# Design review: a minibinder for an Mrr domain protein

A loop tryptophan, able to offer both a broad aromatic face and a hydrogen bond, was the most distinctive residue at this site on the restriction endonuclease type IV Mrr domain-containing protein. Around it, helices and loops presented a mix of hydrophobic, polar and charged groups.

Target sequence: METTEKIVESYCRYVKGWFTIPNIKCLGQYEIDLLAVDPSSKIGIKRYHIECGVSISGAYSKLTEKEFSLEKLKNRVKQSGQRRTLGYFIQRKFGPNEVLSELEKYGFSGNNYTKVIVTWGWTAEAKKDADRQGIILWDFRDILKEIAESCRNKKTYFTDDTLRTIQLFLRSDL

Starting minibinder, 67 residues: HTPRERLRARLERLKHINELLILVAEWATEVLEGRGGDPRKIAAFKRLRRISIARMRVTLRQLRALN

Predicted structure:
């Protein structure tokens, strides 16, 4: 599991207090990065399918509205740019039947869950398109900020190695 | 677990820790620069990022050698 996915899972689990299932393998070599469930909502159980578009290998780029091309995804030179498009997430992460079938095993079906993309920001046009598609965008930097704020007020250390490492560095005052 | 399996697990943990430090240091630098933070703290986070990248490159090379 990628470190950015671990950070997002730890945020959901230990800052938001949600239940999480990470790194689900699907048929056809598809994967689900993260499922999360907020059981505490007074209006019912909230379900989230979360996909992470941030990686250490220099993927600090924004989510864009550029047209997704499966042919370009198969090109080694062009594939990283394609993976930062909204179309990529819609067509390759949220939409495949293999993913939908796996989601149903966890009770994620129809309109009973929210699709989320986590990136290092987005273009204004990508945001407009995501809103039109009913997809929620999370800025990874806001996740880090919320983790930092939670760590400052916590009287005990996190048991999770990822959040405990963040907690130790934040004691040096930002 | 075998000695090889124990070494692989340790290297994967080191890779994760260094990747985490890179992300935290870059974010902390952005926050401090954006609000005119202490230049000494900014320099320290920039150094941490640089060191963590170098350590991650070494760790990745060691993981490749185990395969």
């Amino acid at each position: 599991m990628e470190t950015t996915e671990k950070i997002v899972e730890s945020y959901c689990r230990y800052v938001k207090g949600w239940f999480t299932i990470p790194n689900i393998k699907c048929l056809g070599q598809y994967e689900i990065d993260l499922l999360a469930v907020d059981p505490s909502s007074k209006i019912g159980i909230k379900r989230y399918h979360i996909e992470c578009g941030v990686s250490i290998s220099g993927a600090y780029s924004k989510l864009t509205e550029k047209e997704f091309s499966l042919e370009k995804l198969k090109n080694r030179v062009k594939q990283s740019g394609q993976r930062r498009t909204l179309g990529y997430f819609i067509q390759r992460k949220f939409g495949p039947n293999e993913v939908l079938s796996e989601l149903e095993k966890y009770g994620f079906s129809g309109n009973n869950y929210t699709k989320v993309i986590v990136t290092w920001g987005w273009t204004a046009e990508a945001k407009k398109d995501a809103d039109r598609q009913g997809i929620i965008l999370w800025d990874f930097r806001d996740i880090l900020k919320e983790i930092a704020e939670s760590c400052r007020n916590k009287k005990t250390y996190f048991t999770d190695d990822t959040l405990r490492t963040i907690q130790l560095f934040l004691r040096s005052d930002l | 677990h075998t000695p090889r399996e124990r070494l692989r697990a340790r290297l994967e943990r080191l890779k994760h820790i260094n990747e985490l430090l890179i992300l935290v240091a870059e974010w902390a630098t952005e926050v401090l620069e954006g609000r005119g933070g202490d230049p000494r703290k900014i320099a320290a986070f920039k150094r941490l990022r640089r060191i963590s990248i170098a350590r991650m490159r070494v760790t990745l090379r060691q993981l490749r050698a185990l395969n």

All structures and changes in binding described here were computed, and none was measured at the bench. Each mutant was made from, and compared with, the best design up to that point, called the template. Swaps always refer to the binder.

## 1. H16Q

Glutamine replaced His16 in the binder's first helix. The starting design could not be placed reliably on the target, so the histidine's partners were unknown. The swap was predicted to diminish binding. The mutant's placement was just as uncertain, leaving no structural explanation.

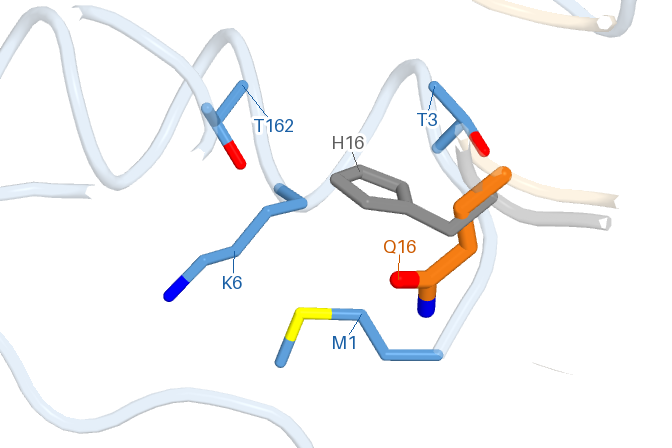
H16Q with target Thr3, Lys6 and Thr162, showing the old side chain in gray, the new one in orange and target residues in blue. Dashes in these pictures mark polar contacts in a single prediction; some don't hold up in repeat predictions, and the text doesn't count them.

## 2. L23Q

Binder Leu23, a first-helix residue with no dependable contacts, became glutamine. Predicted binding diminished. Losing a hydrophobic side chain may have been the cost, but there was no trustworthy pose to confirm it.

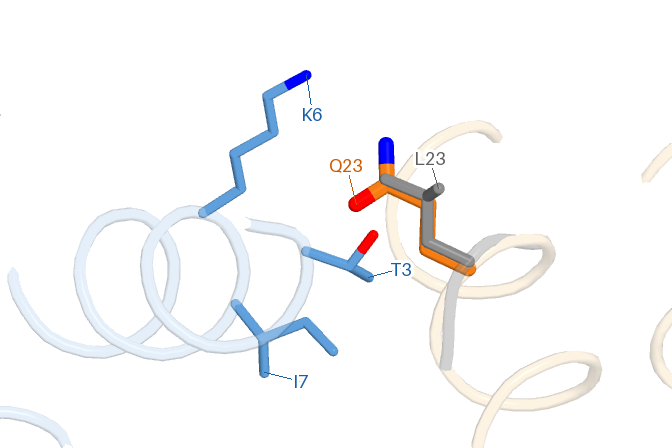
L23Q with target Thr3, Lys6 and Ile7, the old binder superimposed on the new pose.

## 3. L20F

This swap put phenylalanine in place of binder Leu20, whose partners were also unresolved. It too was predicted to diminish binding. The first helix stayed hydrophobic here, so the ring's size or shape was a possible cause, though the complex remained ill defined.

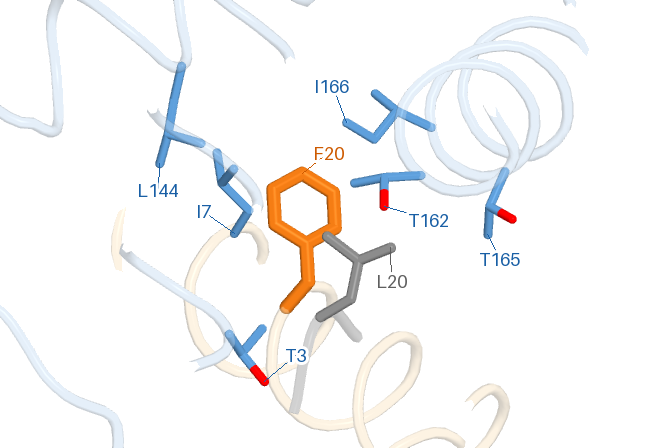
L20F among target Thr3, Ile7, Leu144, Thr162, Thr165 and Ile166.

## 4. W27Q

Further along that helix, binder Trp27, with no assignable contacts, gave way to glutamine. The calculation pointed to diminished binding. A large aromatic surface had gone, but without a settled pose its role could only be guessed.

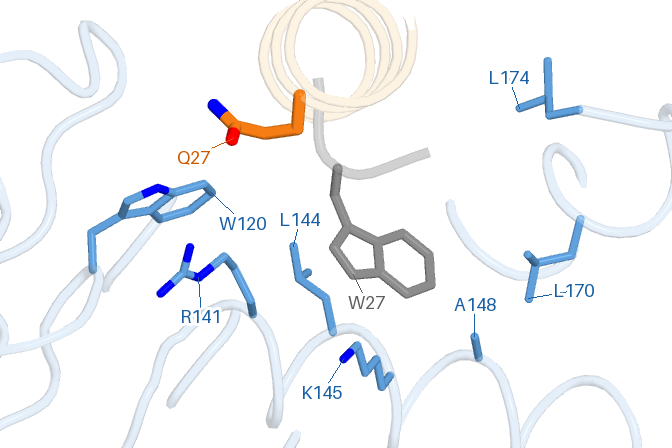
W27Q with target residues including Trp120, Arg141, Leu144 and Leu174.

## 5. H16K

Binder His16, its partners still unknown, was changed to lysine. The mutant was predicted to diminish binding and gave no reliable pose. Since neither an amide nor a flexible cation matched histidine, the ring itself may have mattered.

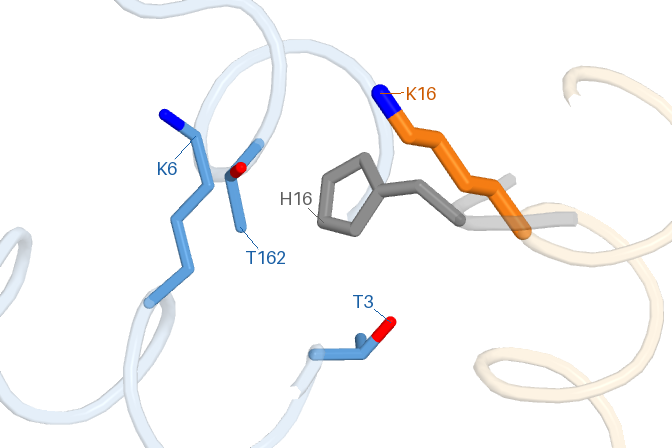
H16K beside target Thr3, Lys6 and Thr162.

## 6. R35L and L48I

Binder Arg35 in the first helix became leucine, and Leu48 in the second became isoleucine. Neither had established contacts. Together the swaps diminished predicted binding, so the starting design remained the template. The pose was still unresolved, and the effects of the swaps could not be separated.

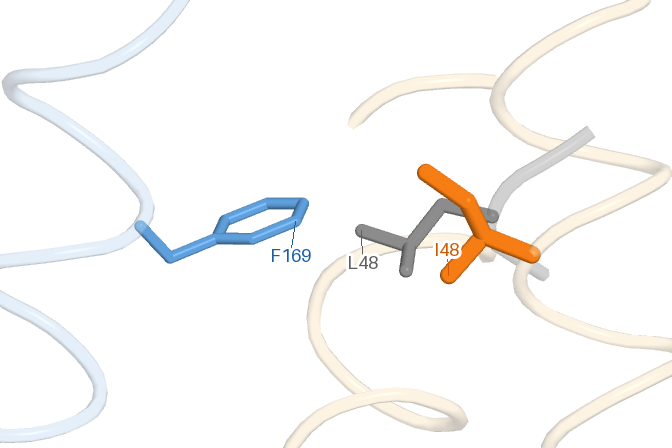
L48I next to target Phe169.

## 7. L21A and F45Y

Binder Leu21 in the first helix was trimmed to alanine, while Phe45 in the second gained a hydroxyl as tyrosine. What the old residues touched was unknown. This pair was predicted to boost binding greatly, and the mutant became the template.

The binder now had a well-defined position, with Ala21 resting against target Phe169 and Tyr45 hydrogen bonding to that residue's backbone. Alanine may have made room for the target's ring, and tyrosine supplied a side-chain bond that phenylalanine cannot form. Neither swap was tested alone, so neither could take the credit.

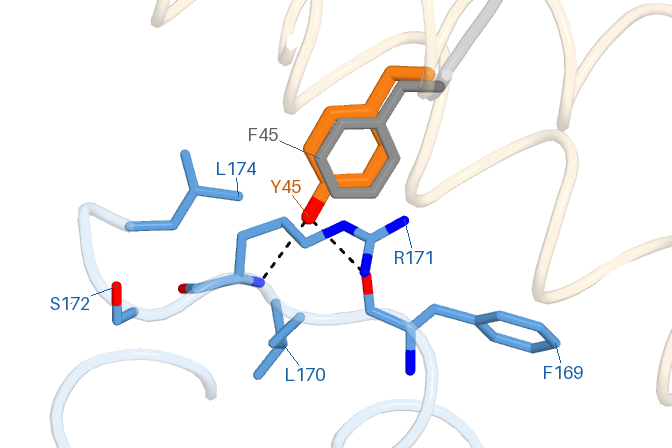
F45Y with target Phe169, Leu170, Arg171, Ser172 and Leu174.

## 8. E30R

Arginine reversed the charge of binder Glu30, a first-helix residue that had hydrogen bonded to target Trp120 and formed a salt bridge with target Arg141. Predicted binding diminished sharply. The mutant could no longer be placed with confidence, plausibly because attraction to Arg141 had turned into repulsion.

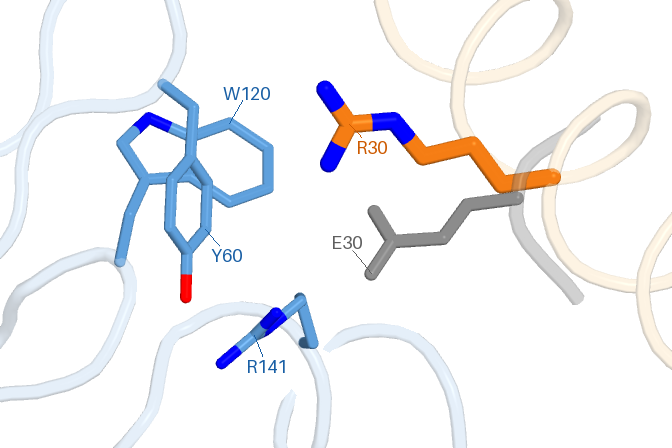
E30R with target Tyr60, Trp120 and Arg141.

## 9. L32M and L48I

Binder Leu32 in the first helix, which grazed target Asp173 and Leu174, became methionine. Binder Leu48, which lay against target Phe169, became isoleucine. The combination was predicted to diminish binding.

The methionine brushed only Leu174, the isoleucine hardly reached Phe169, and binder Tyr45 lost its hydrogen bond to the Phe169 backbone. Isoleucine branches closer to the main chain and may have fitted the ring less well. However, both mutants containing L48I carried another swap, so its part was uncertain.

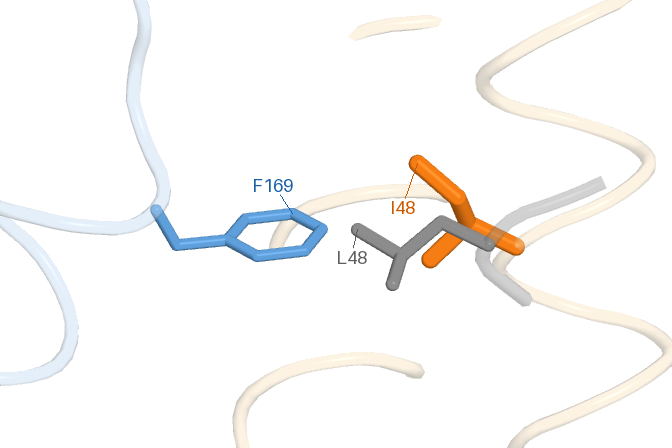
L48I alongside target Phe169.

## 10. R49W

Tryptophan replaced binder Arg49, a second-helix residue in only glancing contact with target Tyr60. The swap was predicted to diminish binding severely, and no dependable pose remained. So light a contact did not explain so large an effect, although added bulk or lost charge could have contributed.

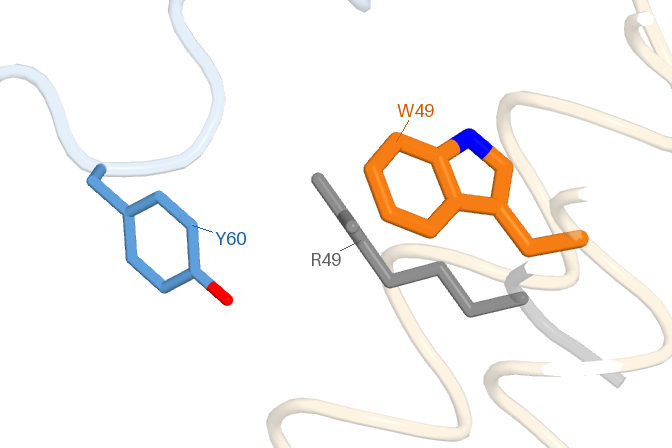
R49W near target Tyr60, the mutant superimposed on the template's pose.

## 11. M56R

Arginine replaced binder Met56, a second-helix residue that only skimmed target Ile56. A large boost in predicted binding followed, and this mutant became the template, keeping L21A and F45Y.

The arginine made equally little contact with Ile56. Elsewhere, binder Glu26 settled against target Gly58 and gained hydrogen bonds to the backbone of Gly58 and Ala59. The benefit was probably indirect, since the arginine's own contacts did not account for it.

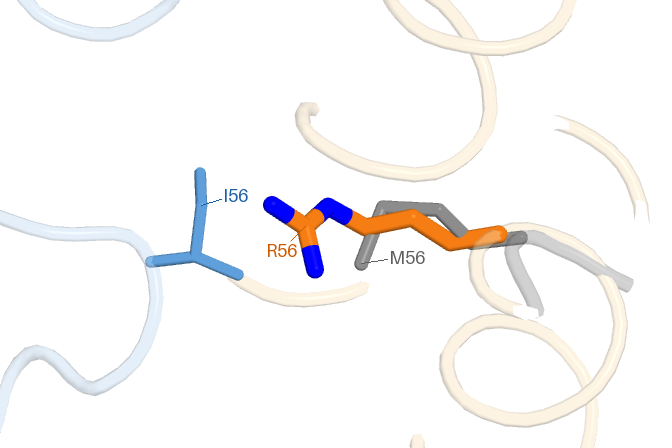
M56R near target Ile56.

## 12. E19K

Binder Glu19 in the first helix became lysine. The glutamate had hydrogen bonded to target Thr3 and leaned on both Thr3 and Ile56. Modelled binding diminished steeply, and the binder's placement became uncertain. A lysine side chain cannot accept a hydrogen bond as a carboxylate does, and its charge may have been unwelcome near target Lys6.

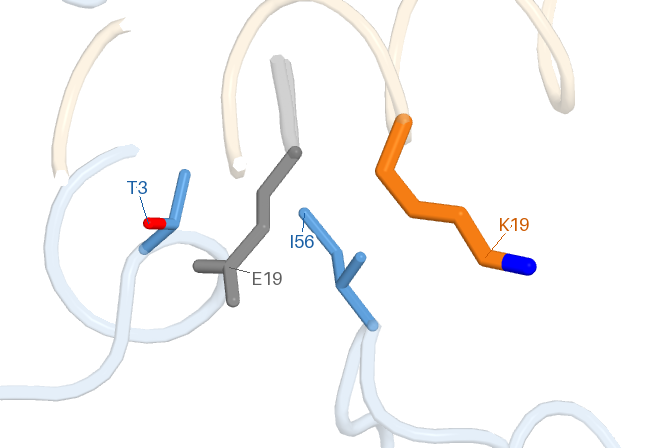
E19K with target Thr3 and Ile56.

## 13. E26Q

Glutamine removed the charge of binder Glu26, which reached from the first helix to hydrogen bond with the backbone of target Gly58 and Ala59 and to touch Gly58 and Trp120. Predicted binding was essentially unchanged, and the template was kept.

The glutamine gave up those bonds and lay against target Tyr60 and Trp120, while binder Glu30 gained packing with Trp120. Either the new packing compensated, or the backbone bonds had contributed little.

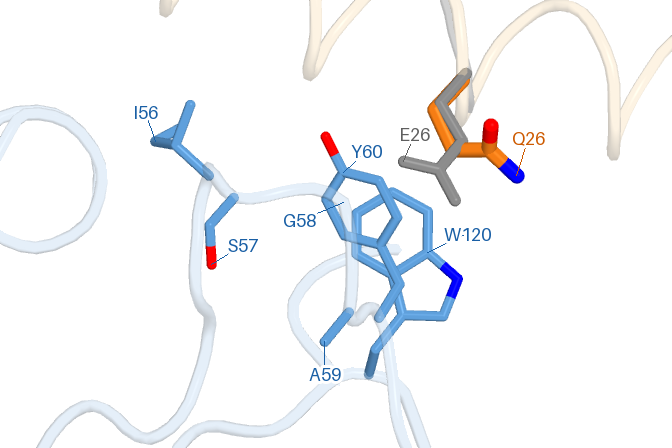
E26Q with target Ile56 through Tyr60 and Trp120.

## 14. W27M and E30K

Binder Trp27 became methionine, and Glu30 became lysine. The tryptophan had nestled among target Trp120, Arg141, Leu144, Lys145, Ala148 and Leu174, hydrogen bonding to the Arg141 backbone. The glutamate had engaged Trp120 and Arg141. These swaps were predicted to diminish binding.

Methionine reached target Leu144, Ala148, Leu170 and Leu174 without the hydrogen bond, and lysine put a positive charge close to Arg141. Packing also shifted along the binder's first helix. A less completely filled pocket and charge repulsion were both plausible causes, though the contacts did not explain why the loss was milder than with E30R alone.

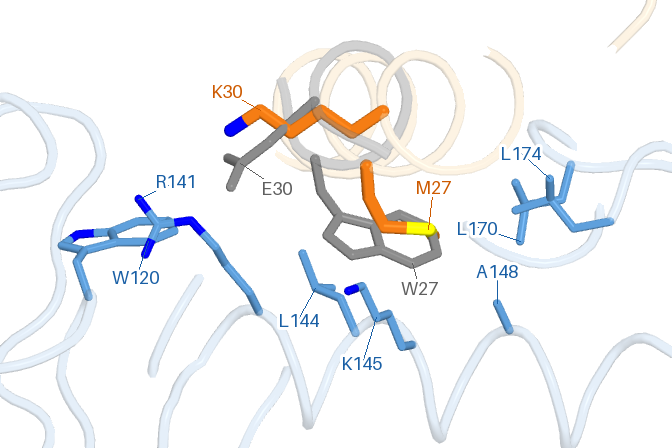
W27M and E30K with target residues including Trp120, Arg141, Leu144 and Leu170.

## 15. W27Y

Tyrosine alone replaced binder Trp27 in the same pocket, where the indole had bonded to the backbone of target Arg141. The prediction was for diminished binding.

Tyrosine kept most of the packing, trading target Ala148 for Leu170, but lacked the backbone bond. Among other shifts, binder Tyr45 gained a hydrogen bond to target Asp173, while binder Ile17 and Ile22 lost contact with target Thr165 and Ile56, respectively. Together with the glutamine and methionine mutants, this suggested that the pocket suited the indole's particular shape and hydrogen bond donor.

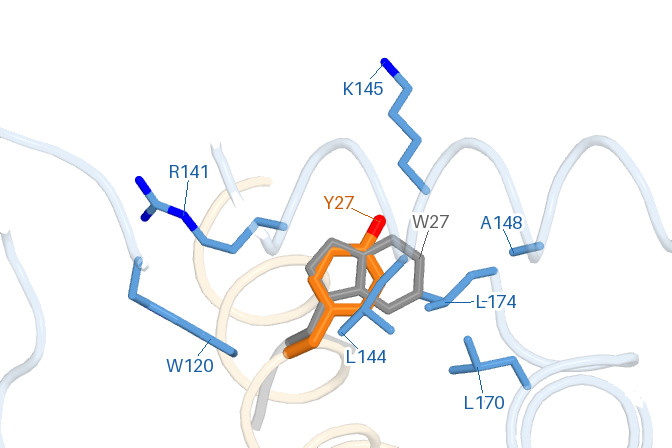
W27Y among target Trp120, Arg141, Leu144, Lys145, Ala148, Leu170 and Leu174.

## 16. E30Q and R35E

Binder Glu30, the partner of target Trp120 and Arg141, became glutamine. Binder Arg35, which hydrogen bonded to the backbone of target Asp173, became glutamate. Binding was expected to diminish with this pair.

The glutamine still bonded to Trp120 and packed against it, but the salt bridge was gone, and the new glutamate found no lasting partner. Every mutant lacking Glu30 fell behind its template, consistent with a need for negative charge there, although R35E might equally have caused this loss.

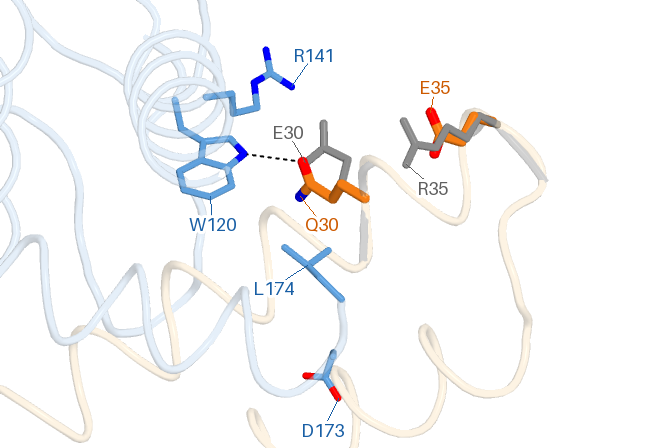
E30Q and R35E with target Trp120, Arg141, Asp173 and Leu174.

## 17. E26Q and K41V

Binder Glu26, bonded to the target loop at Gly58 and Ala59, again became glutamine. In the binder's second helix, valine replaced Lys41, which had lain against target Asp173 in a salt bridge. Predicted binding held about level, and the template stayed.

The glutamine rested on target Trp120 and the valine on target Arg171. As E26Q alone had been neutral, the lysine's salt bridge appeared dispensable, perhaps offset by the valine's packing.

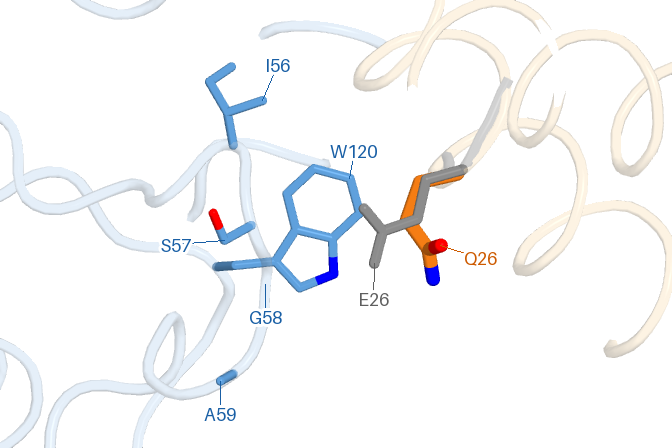
E26Q with target Ile56 through Ala59 and Trp120.

## 18. I22K and R35V

In the binder's first helix, Ile22, which sat against target Ile56, became lysine, and Arg35, bonded to the backbone of target Asp173, became valine. The mutant was predicted to diminish binding greatly and had no credible pose. A charge at a hydrophobic contact, the loss of the arginine's bond, or valine's poor helix propensity could each have contributed.

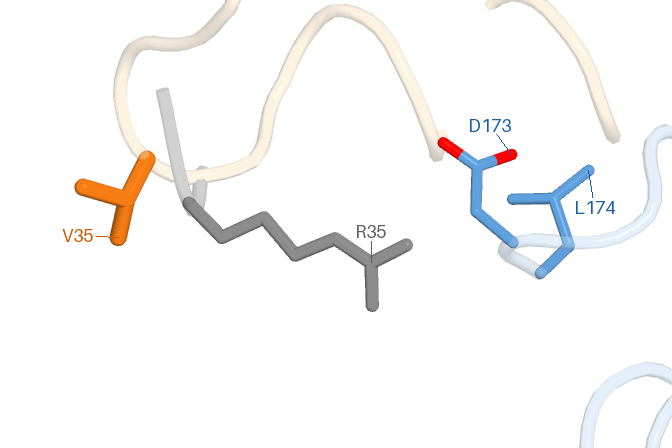
R35V near target Asp173 and Leu174, the mutant superimposed on the template's pose.

## The preferred design and what the target wanted

Mutant 11, carrying L21A, F45Y and M56R, ranked best overall. Its interface was modelled with confidence, and its predicted binding was far better than that of the start.

Final sequence: HTPRERLRARLERLKHINELAILVAEWATEVLEGRGGDPRKIAAYKRLRRISIARRRVTLRQLRALN

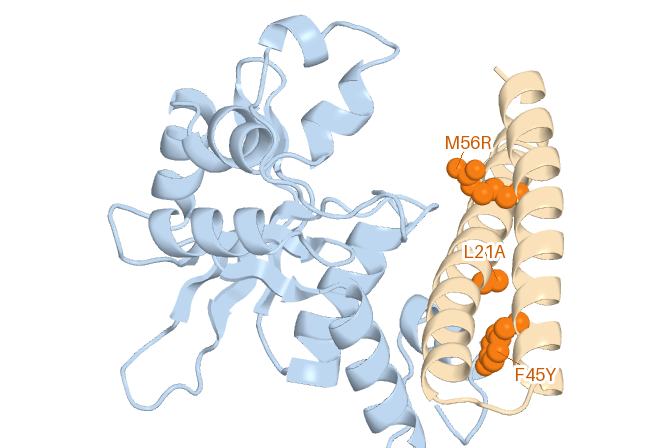
The whole final complex, with the target in pale blue, the binder in pale orange and the side chains changed by L21A, F45Y and M56R as orange spheres.

The predictions favored a first helix that carried most of the interface. Binder Leu20, Leu23 and Val24 formed a hydrophobic strip over target Ile7, Phe140, Ile166 and Phe169, while binder Ile22 covered target Ile56. At one end, binder His16 and Glu19 hydrogen bonded to target Thr3. Toward the other, the preference was for tryptophan at binder position 27 and glutamate at 30, both engaging target Trp120 and Arg141.

Around target Phe169, the favored combination was a small alanine at binder position 21, a hydrogen-bonding tyrosine at 45 and leucine at 48. Arginine was strongly preferred to methionine at 56, and to tryptophan at 49, for reasons the contacts left open. Position 26 tolerated glutamine, with or without valine at 41.

The predictions argued most clearly against positive charge at binder positions 19 and 30, and also against smaller replacements for Trp27, phenylalanine at 20, glutamine at 23, and glutamine or lysine at 16. Lysine at 22, isoleucine at 48 and the removal of Arg35 were disfavored too, but only on the evidence of paired swaps.